Nanobody mutants against an HTH luxR-type domain-containing protein

The target is an HTH luxR-type domain-containing protein from unclassified Chloroflexota.

Target sequence: MSIWHTFQKFFRPETTPVSQRSFALEGDLLVSLEQLARYRGSTPRKVAADLLERELQLVEVERETWEKWQSLTEREQQVAALICLQYRTHQIATRLQIAPETVRSHVHNILHKMDLPNRIALRQLLTGWDFSSWA

Starting nanobody, numbered sequentially: QVQLVESGGGLVQAGGSLRLSCAASGFTVSTAYLAWYRQAPGKEREWVAAIELLGGSTRYADSVKGRFTISRDNAKNTVYLQMNSLKPEDTAVYYCNVTYREDDGIIKTYWGQGTQVTVSA

This is the structural model for those sequences.
Amino acid sequence: MSIWHTFQKFFRPETTPVSQRSFALEGDLLVSLEQLARYRGSTPRKVAADLLERELQLVEVERETWEKWQSLTEREQQVAALICLQYRTHQIATRLQIAPETVRSHVHNILHKMDLPNRIALRQLLTGWDFSSWA
Amino acid sequence: QVQLVESGGGLVQAGGSLRLSCAASGFTVSTAYLAWYRQAPGKEREWVAAIELLGGSTRYADSVKGRFTISRDNAKNTVYLQMNSLKPEDTAVYYCNVTYREDDGIIKTYWGQGTQVTVSA
Repeated sequence: MSIWHTFQKFFRPETTPVSQRSFALEGDLLVSLEQLARYRGSTPRKVAADLLERELQLVEVERETWEKWQSLTEREQQVAALICLQYRTHQIATRLQIAPETVRSHVHNILHKMDLPNRIALRQLLTGWDFSSWA
Repeated sequence: QVQLVESGGGLVQAGGSLRLSCAASGFTVSTAYLAWYRQAPGKEREWVAAIELLGGSTRYADSVKGRFTISRDNAKNTVYLQMNSLKPEDTAVYYCNVTYREDDGIIKTYWGQGTQVTVSA
């Protein structure tokens, strides 16, 4: 919520074609962009456009990740969180009071639903997710 | 503090409709989804539908697509699940869930207490 709300604050909703709209940047933000543009050998406009495009891509990746997470059952979410906390299969089984084979079944379903090849990919996808409260 | 209060459950005949409500409050989040899950007797709690609180995009489990509609009323901080063409297999306790990342990166998840939906043949 807050990242999209912040984004909308900088760009007014408009009915005009997107390619014809412009926004002014002032103050410390403009100074920072000018400094970054000099460092990169670019212009403040291009640096700002690149940063916004990258942020929009990150927002979309995050949205897709949340949708895949929500497709997991409650038990699958618990298993995925413990995988991200680097628990091994047996430790997960003990922690959740289920059989190790049930854990393996959950891992299979998690990887399938999230379209991931292995546990390492799962940890990488969720790197920014801190599951410490799930231990 | 996040609080989730479900309502609208009850007994309905197959083919009937119910509308569930989840009154949600206390969000201080960068990205949040509100979702409905359900738990039939002897089964794990499974996802049903979700709505992105900022953008309004919706998703549905295949088993409910075309029959259920999730929506929100921002003025009331309430999310709804309109359930049409109900089947006996929709019988479950329905839970509202919110999962979000706090400013420090910690993933928090909260569940309501649930509301019973019973669909008689």

Every structure and binding outcome here is computed rather than measured.

In simulations, the CDR3 mutant R101I is predicted to bind less favorably than the starting design, which remains the incumbent. The nanobody's Arg101 forms a salt bridge with target Glu62 and a hydrogen bond to the backbone of target Gly128. Isoleucine's side chain can do neither, which may explain why the mutant finds no reliable pose.

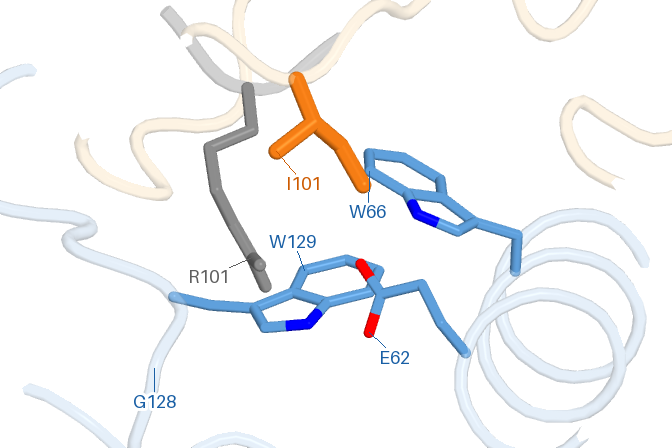
R101I overlaid on the earlier pose near target Glu62 and Gly128, with the old side chain gray, the new one orange and target residues blue. Here and below, any dashes link polar atoms that lie close in one sampled model; the description keeps to bonds found in a majority of the models.

The predicted consequence of Y33D, in CDR1, is weaker binding. The nanobody's Tyr33 rests against target Trp66, whereas the mutant has no dependable placement. A short, charged aspartate is probably a poor partner for the broad tryptophan ring.

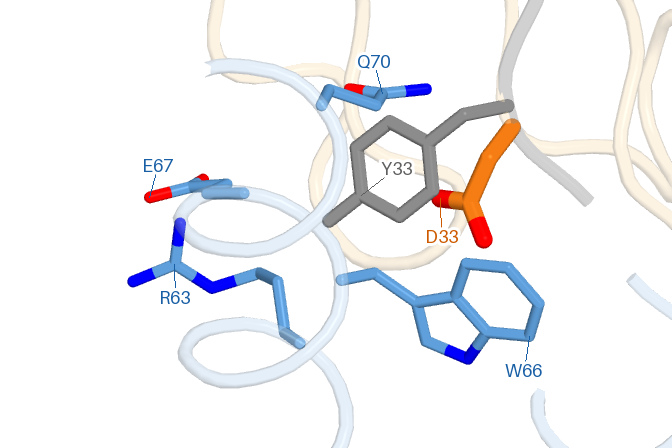
Y33D overlaid on the earlier pose near target Arg63 and Trp66.

The CDR2 mutant E52D/G55Y is expected to gain affinity, and it becomes the incumbent. Shortening Glu52 to aspartate leaves it only grazing target Arg63, while Tyr55 packs against target Val59, where glycine made no lasting contact. The added surface is a plausible cause, although the two mutations are not separated.

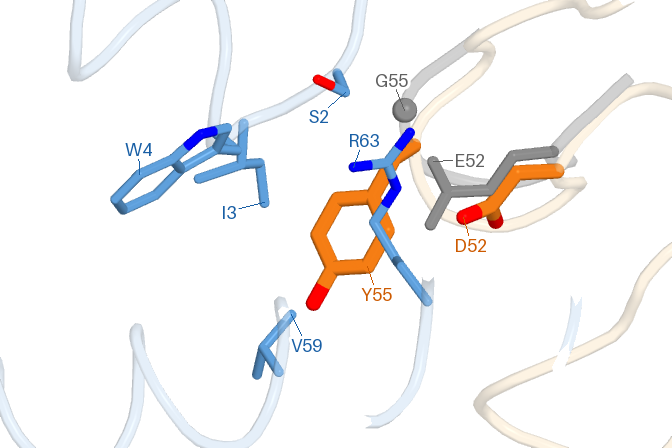
E52D and G55Y near target Val59 and Arg63.

Pairing Y100F with R101Q in CDR3 is computed to be highly unfavorable, leaving the pose uncertain. The incumbent's Tyr100 only brushes target Trp66, but its Arg101 pairs with target Glu62 and lies against Trp129. Glutamine removes the positive charge, as isoleucine did, so losing the salt bridge is a likely contributor.

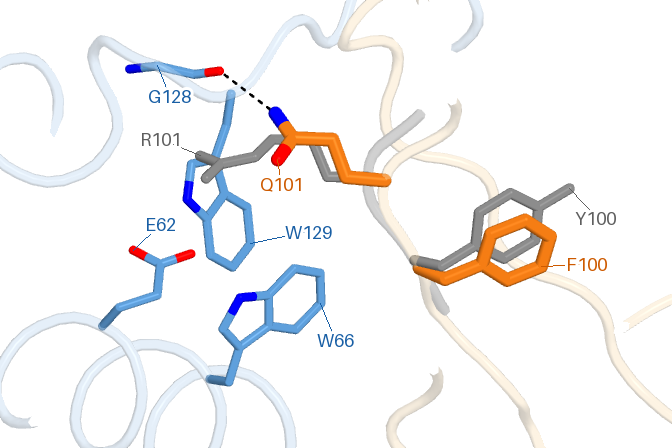
Y100F and R101Q near target Glu62, Trp66 and Trp129.

Modelled with the target, A35L/T99V binds far less favorably than the incumbent and has no well-defined pose. Ala35 in CDR1 lies at the edge of contact with target Gln70, and Thr99 in CDR3 packs against target Trp66. Leucine may crowd the site, or the hydroxyl that valine lacks may matter.

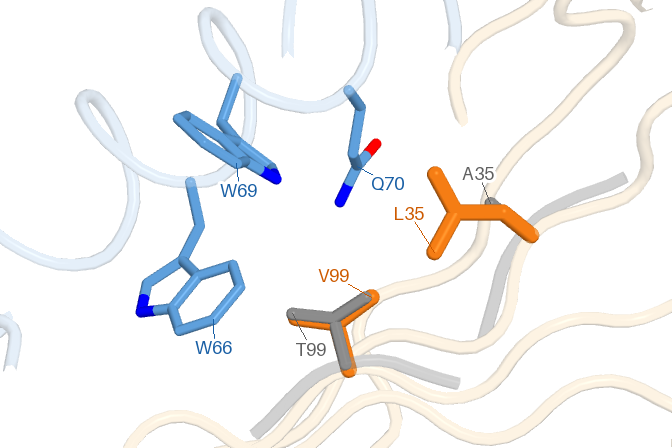
A35L and T99V near target Trp66 and Gln70.

T109M, in CDR3, strengthens predicted binding and is carried forward. Threonine touches only target Trp134, but methionine reaches Trp69, Trp129 and Phe131 as well. Its long, flexible, nonpolar side chain appears well suited to this aromatic cluster. The pose also shifts, letting the nanobody's Tyr33 hydrogen-bond to target Glu62 and pack against Glu62 and Arg63. In exchange, Gly105 loses its backbone bond to target Asp130, and Ile107 leaves target Trp66 and Phe131.

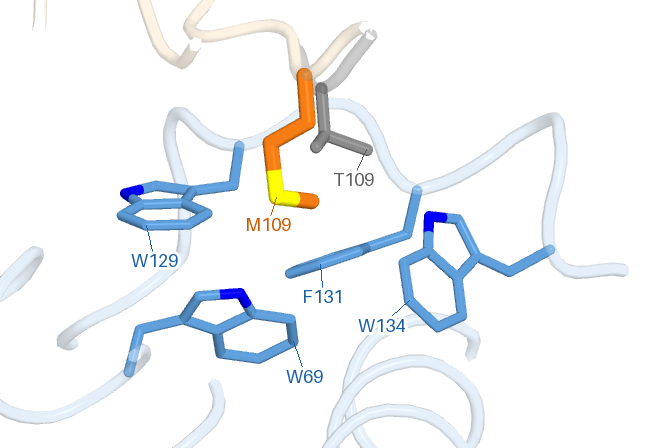
T109M near target Trp69, Trp129, Phe131 and Trp134, with the old nanobody overlaid on the new pose.

Y33E/I51V is expected to lose much affinity, and no reliable pose emerges. Ile51 in CDR2 scarcely meets target Trp66, whereas Tyr33 now engages target Glu62, Arg63 and Trp66. Glutamate removes the ring and brings a negative charge near Glu62, making it the likelier culprit.

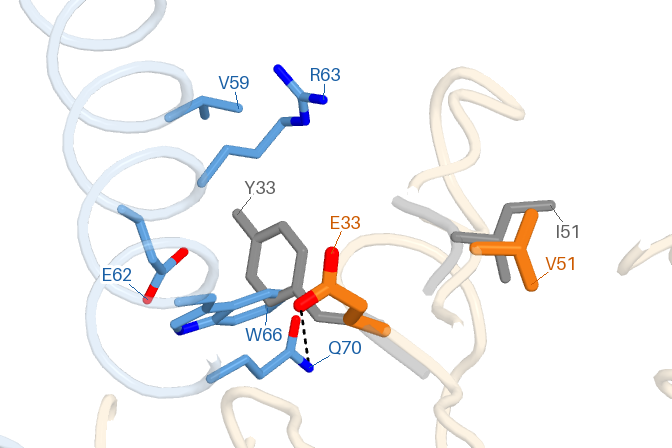
Y33E and I51V near target Glu62, Arg63 and Trp66.

For Y55H/R59E, in CDR2, the computed effect is strongly unfavorable, with the placement unresolved. The incumbent's Tyr55 contacts target Val59, and its Arg59 lies along target Glu67 and hydrogen-bonds to Gln70. Reversing that charge could repel Glu67, though the smaller histidine may also cost packing.

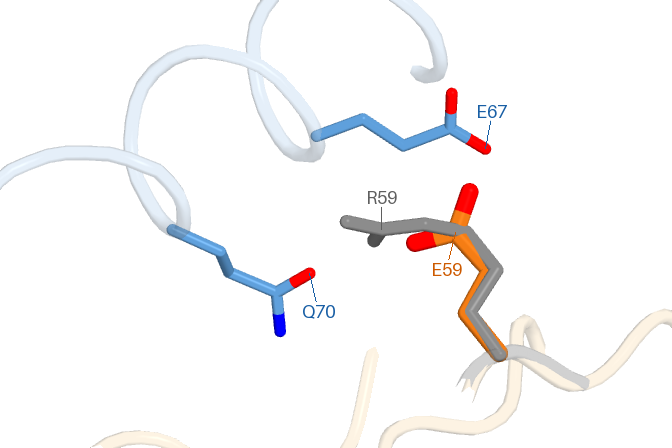
R59E overlaid on the earlier pose near target Glu67 and Gln70.

In simulations, L54Y/Y100R is predicted to bind more favorably than the incumbent, and it takes that design's place. Leu54 in CDR2 only grazes target Val59, and Tyr54 has no steady contact, nor does either residue at CDR3 position 100. Framework Glu44 gains a hydrogen bond to the backbone of target Glu74, but contacts at the mutated sites do not explain the result.

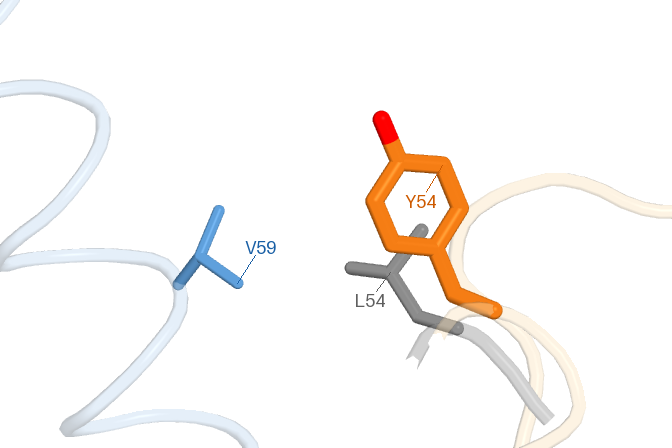
L54Y near target Val59.

The predicted consequence of I107F/M109F, in CDR3, is weaker binding. Phe107 keeps isoleucine's contacts, including backbone hydrogen bonds with target Gly128 and Asp130. Phe109 retains target Trp69, Trp129 and Phe131 but misses Trp134, perhaps because a rigid ring adapts less readily than methionine. Elsewhere, the nanobody's Glu44 loses its bonds to the backbone of target Glu74 and Arg75, and its Thr99 leaves target Trp129.

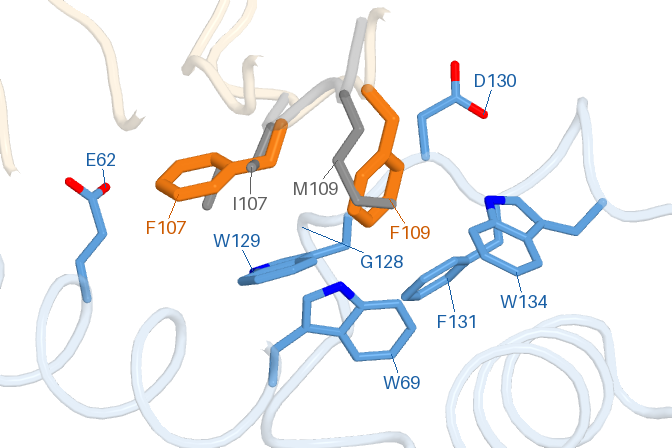
I107F and M109F near target Glu62, Trp69, Trp129, Phe131 and Trp134.

T28P/L53P, in CDR1 and CDR2, is expected to gain affinity and becomes the incumbent. Neither position contacts the target steadily, before or after. However, neighboring Tyr54 now packs against target Val59 and Arg63 and hydrogen-bonds to Glu62. Meanwhile Asp52, Thr99 and Ile107 give up packing against target Arg63, Trp129 and Glu62, respectively. Proline restricts the backbone, so the benefit may come through loop shape.

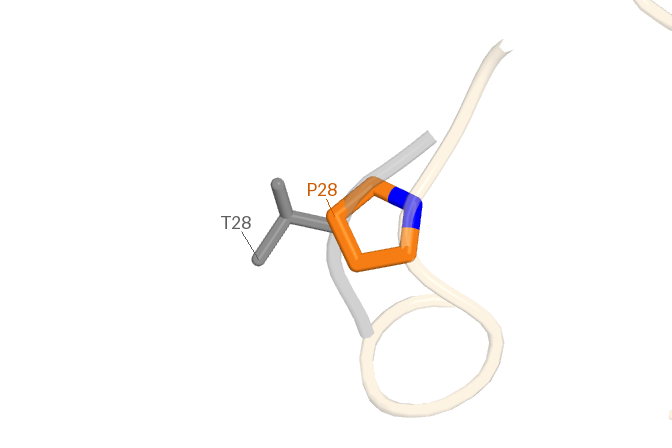
T28P, with no target residue close enough to be drawn.

Y33Q/R59N, in CDR1 and CDR2, is computed to be unfavorable for binding. Gln33 still meets target Trp66 but lacks tyrosine's contacts with Glu62 and Arg63. The shorter, uncharged Asn59 hardly reaches target Glu67 and drops arginine's hydrogen bond to Gln70. Either loss could account for the decline.

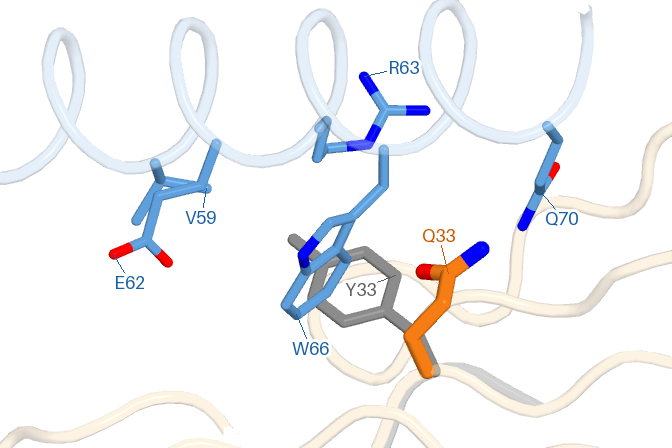
Y33Q near target Glu62, Arg63 and Trp66.

Modelled alone, I107F binds about as favorably as the incumbent, which stays in place. Phenylalanine preserves the packing against target Trp129 and the backbone bonds with Gly128 and Asp130, and adds contact with Glu62. This tolerance points toward M109F as the liability in the earlier pair, although the background has since changed.

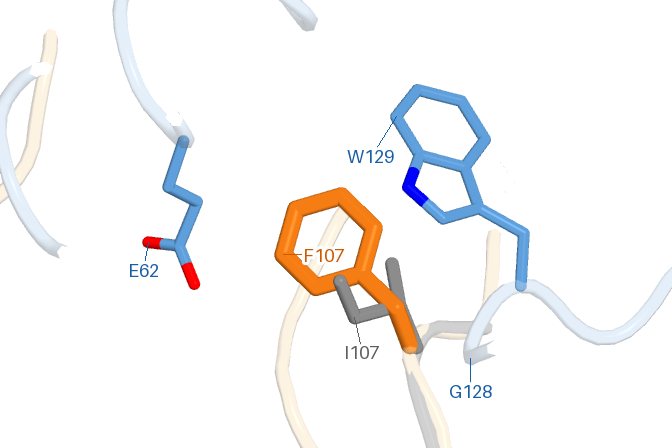
I107F near target Glu62, Gly128 and Trp129.

Y55S, in CDR2, weakens predicted binding. The incumbent's Tyr55 now hydrogen-bonds to target Glu60 and packs against Arg63. Serine also carries a hydroxyl but is apparently too short to reach either. The nanobody's Asp52 also loses its salt bridge to target Arg63, and Tyr54 its packing there, suggesting that these contacts support one another.

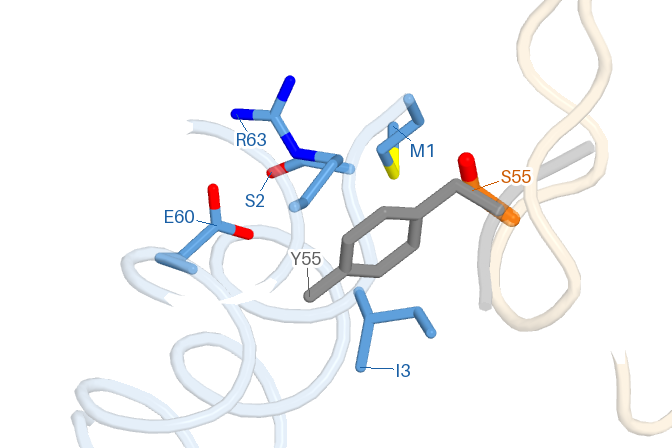
Y55S near target Glu60 and Arg63.

The CDR3 mutant G105A/I107P is expected to lose much affinity, and its pose is uncertain. Gly105 only skims target Gly128, but Ile107 packs against target Trp129 and pairs its backbone with Gly128 and Asp130. Proline has no amide hydrogen to donate and probably breaks that pairing, while alanine may further constrain the loop.

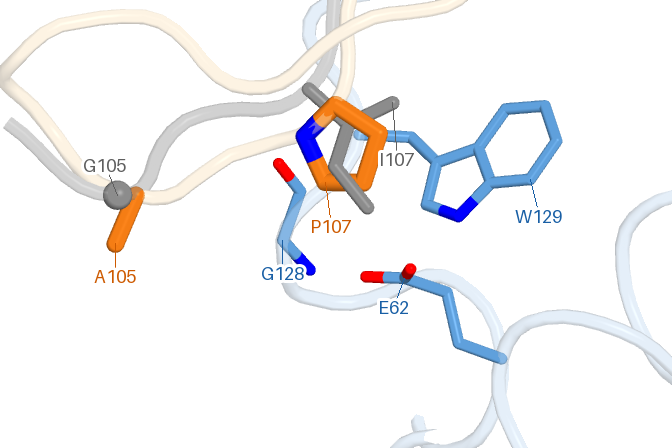
G105A and I107P overlaid on the earlier pose near target Gly128 and Trp129.

For Y33W/D52S, in CDR1 and CDR2, the computed effect is strongly unfavorable. Trp33 packs against target Arg63 and Trp66 but loses tyrosine's hydrogen bond to Glu62, while Ser52 gives up the salt bridge to Arg63. The nanobody's Tyr54 also detaches from target Val59, Glu62 and Arg63. New contacts from its Ala35 and Thr99 to target Trp66 apparently cannot compensate.

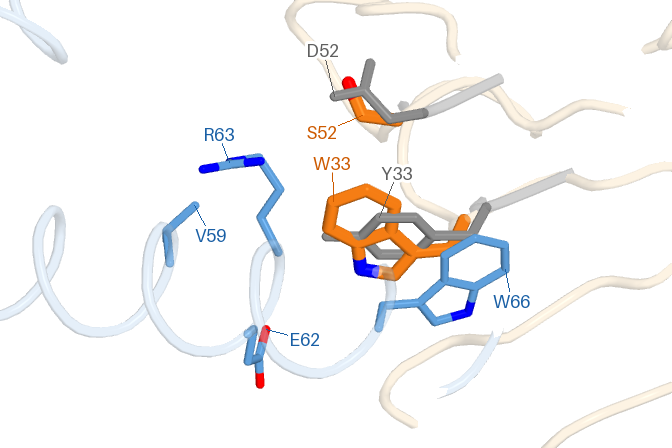
Y33W and D52S near target Glu62, Arg63 and Trp66.

The best design overall carries T28P, E52D, L53P, L54Y, G55Y, Y100R and T109M. It is predicted to bind far better than the starting nanobody, with a confidently modelled interface.

Final sequence: QVQLVESGGGLVQAGGSLRLSCAASGFPVSTAYLAWYRQAPGKEREWVAAIDPYYGSTRYADSVKGRFTISRDNAKNTVYLQMNSLKPEDTAVYYCNVTRREDDGIIKMYWGQGTQVTVSA

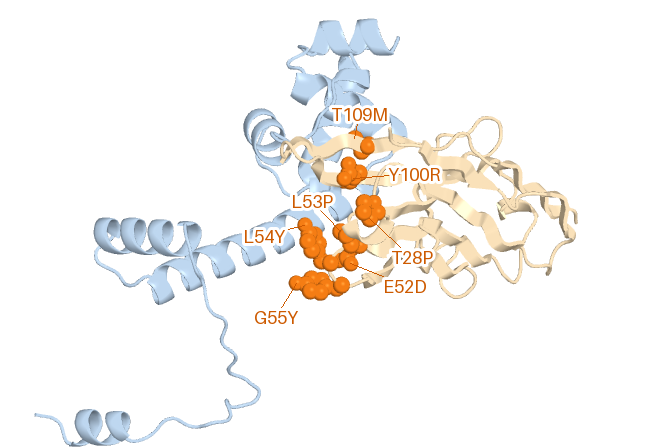
The final complex, with the target pale blue, the nanobody pale orange and side chains that differ from the start as orange spheres.

Along the target helix from Val59 to Gln70, the predictions favor tyrosines at nanobody positions 33, 54 and 55, which combine ring packing with hydrogen bonds to target Glu62 or Glu60. They also favor complementary charges, with Arg101 facing target Glu62, Asp52 facing Arg63 and Arg59 beside Glu67. Framework Glu44, Arg45 and Trp47 extend the interface over target Gln70, Glu74 and Arg75.

At the target's aromatic cluster, the predictions favor a flexible hydrophobic methionine at nanobody position 109. Position 107 accepts isoleucine or phenylalanine, both of which keep its backbone paired with target Gly128 and Asp130. The predictions argue against aspartate at 33, serine at 55 and loss of the charge at 101. Evidence from paired mutations also cautions, less firmly, against other replacements of Tyr33, serine at 52, glutamate or asparagine at 59, proline at 107 and phenylalanine at 109.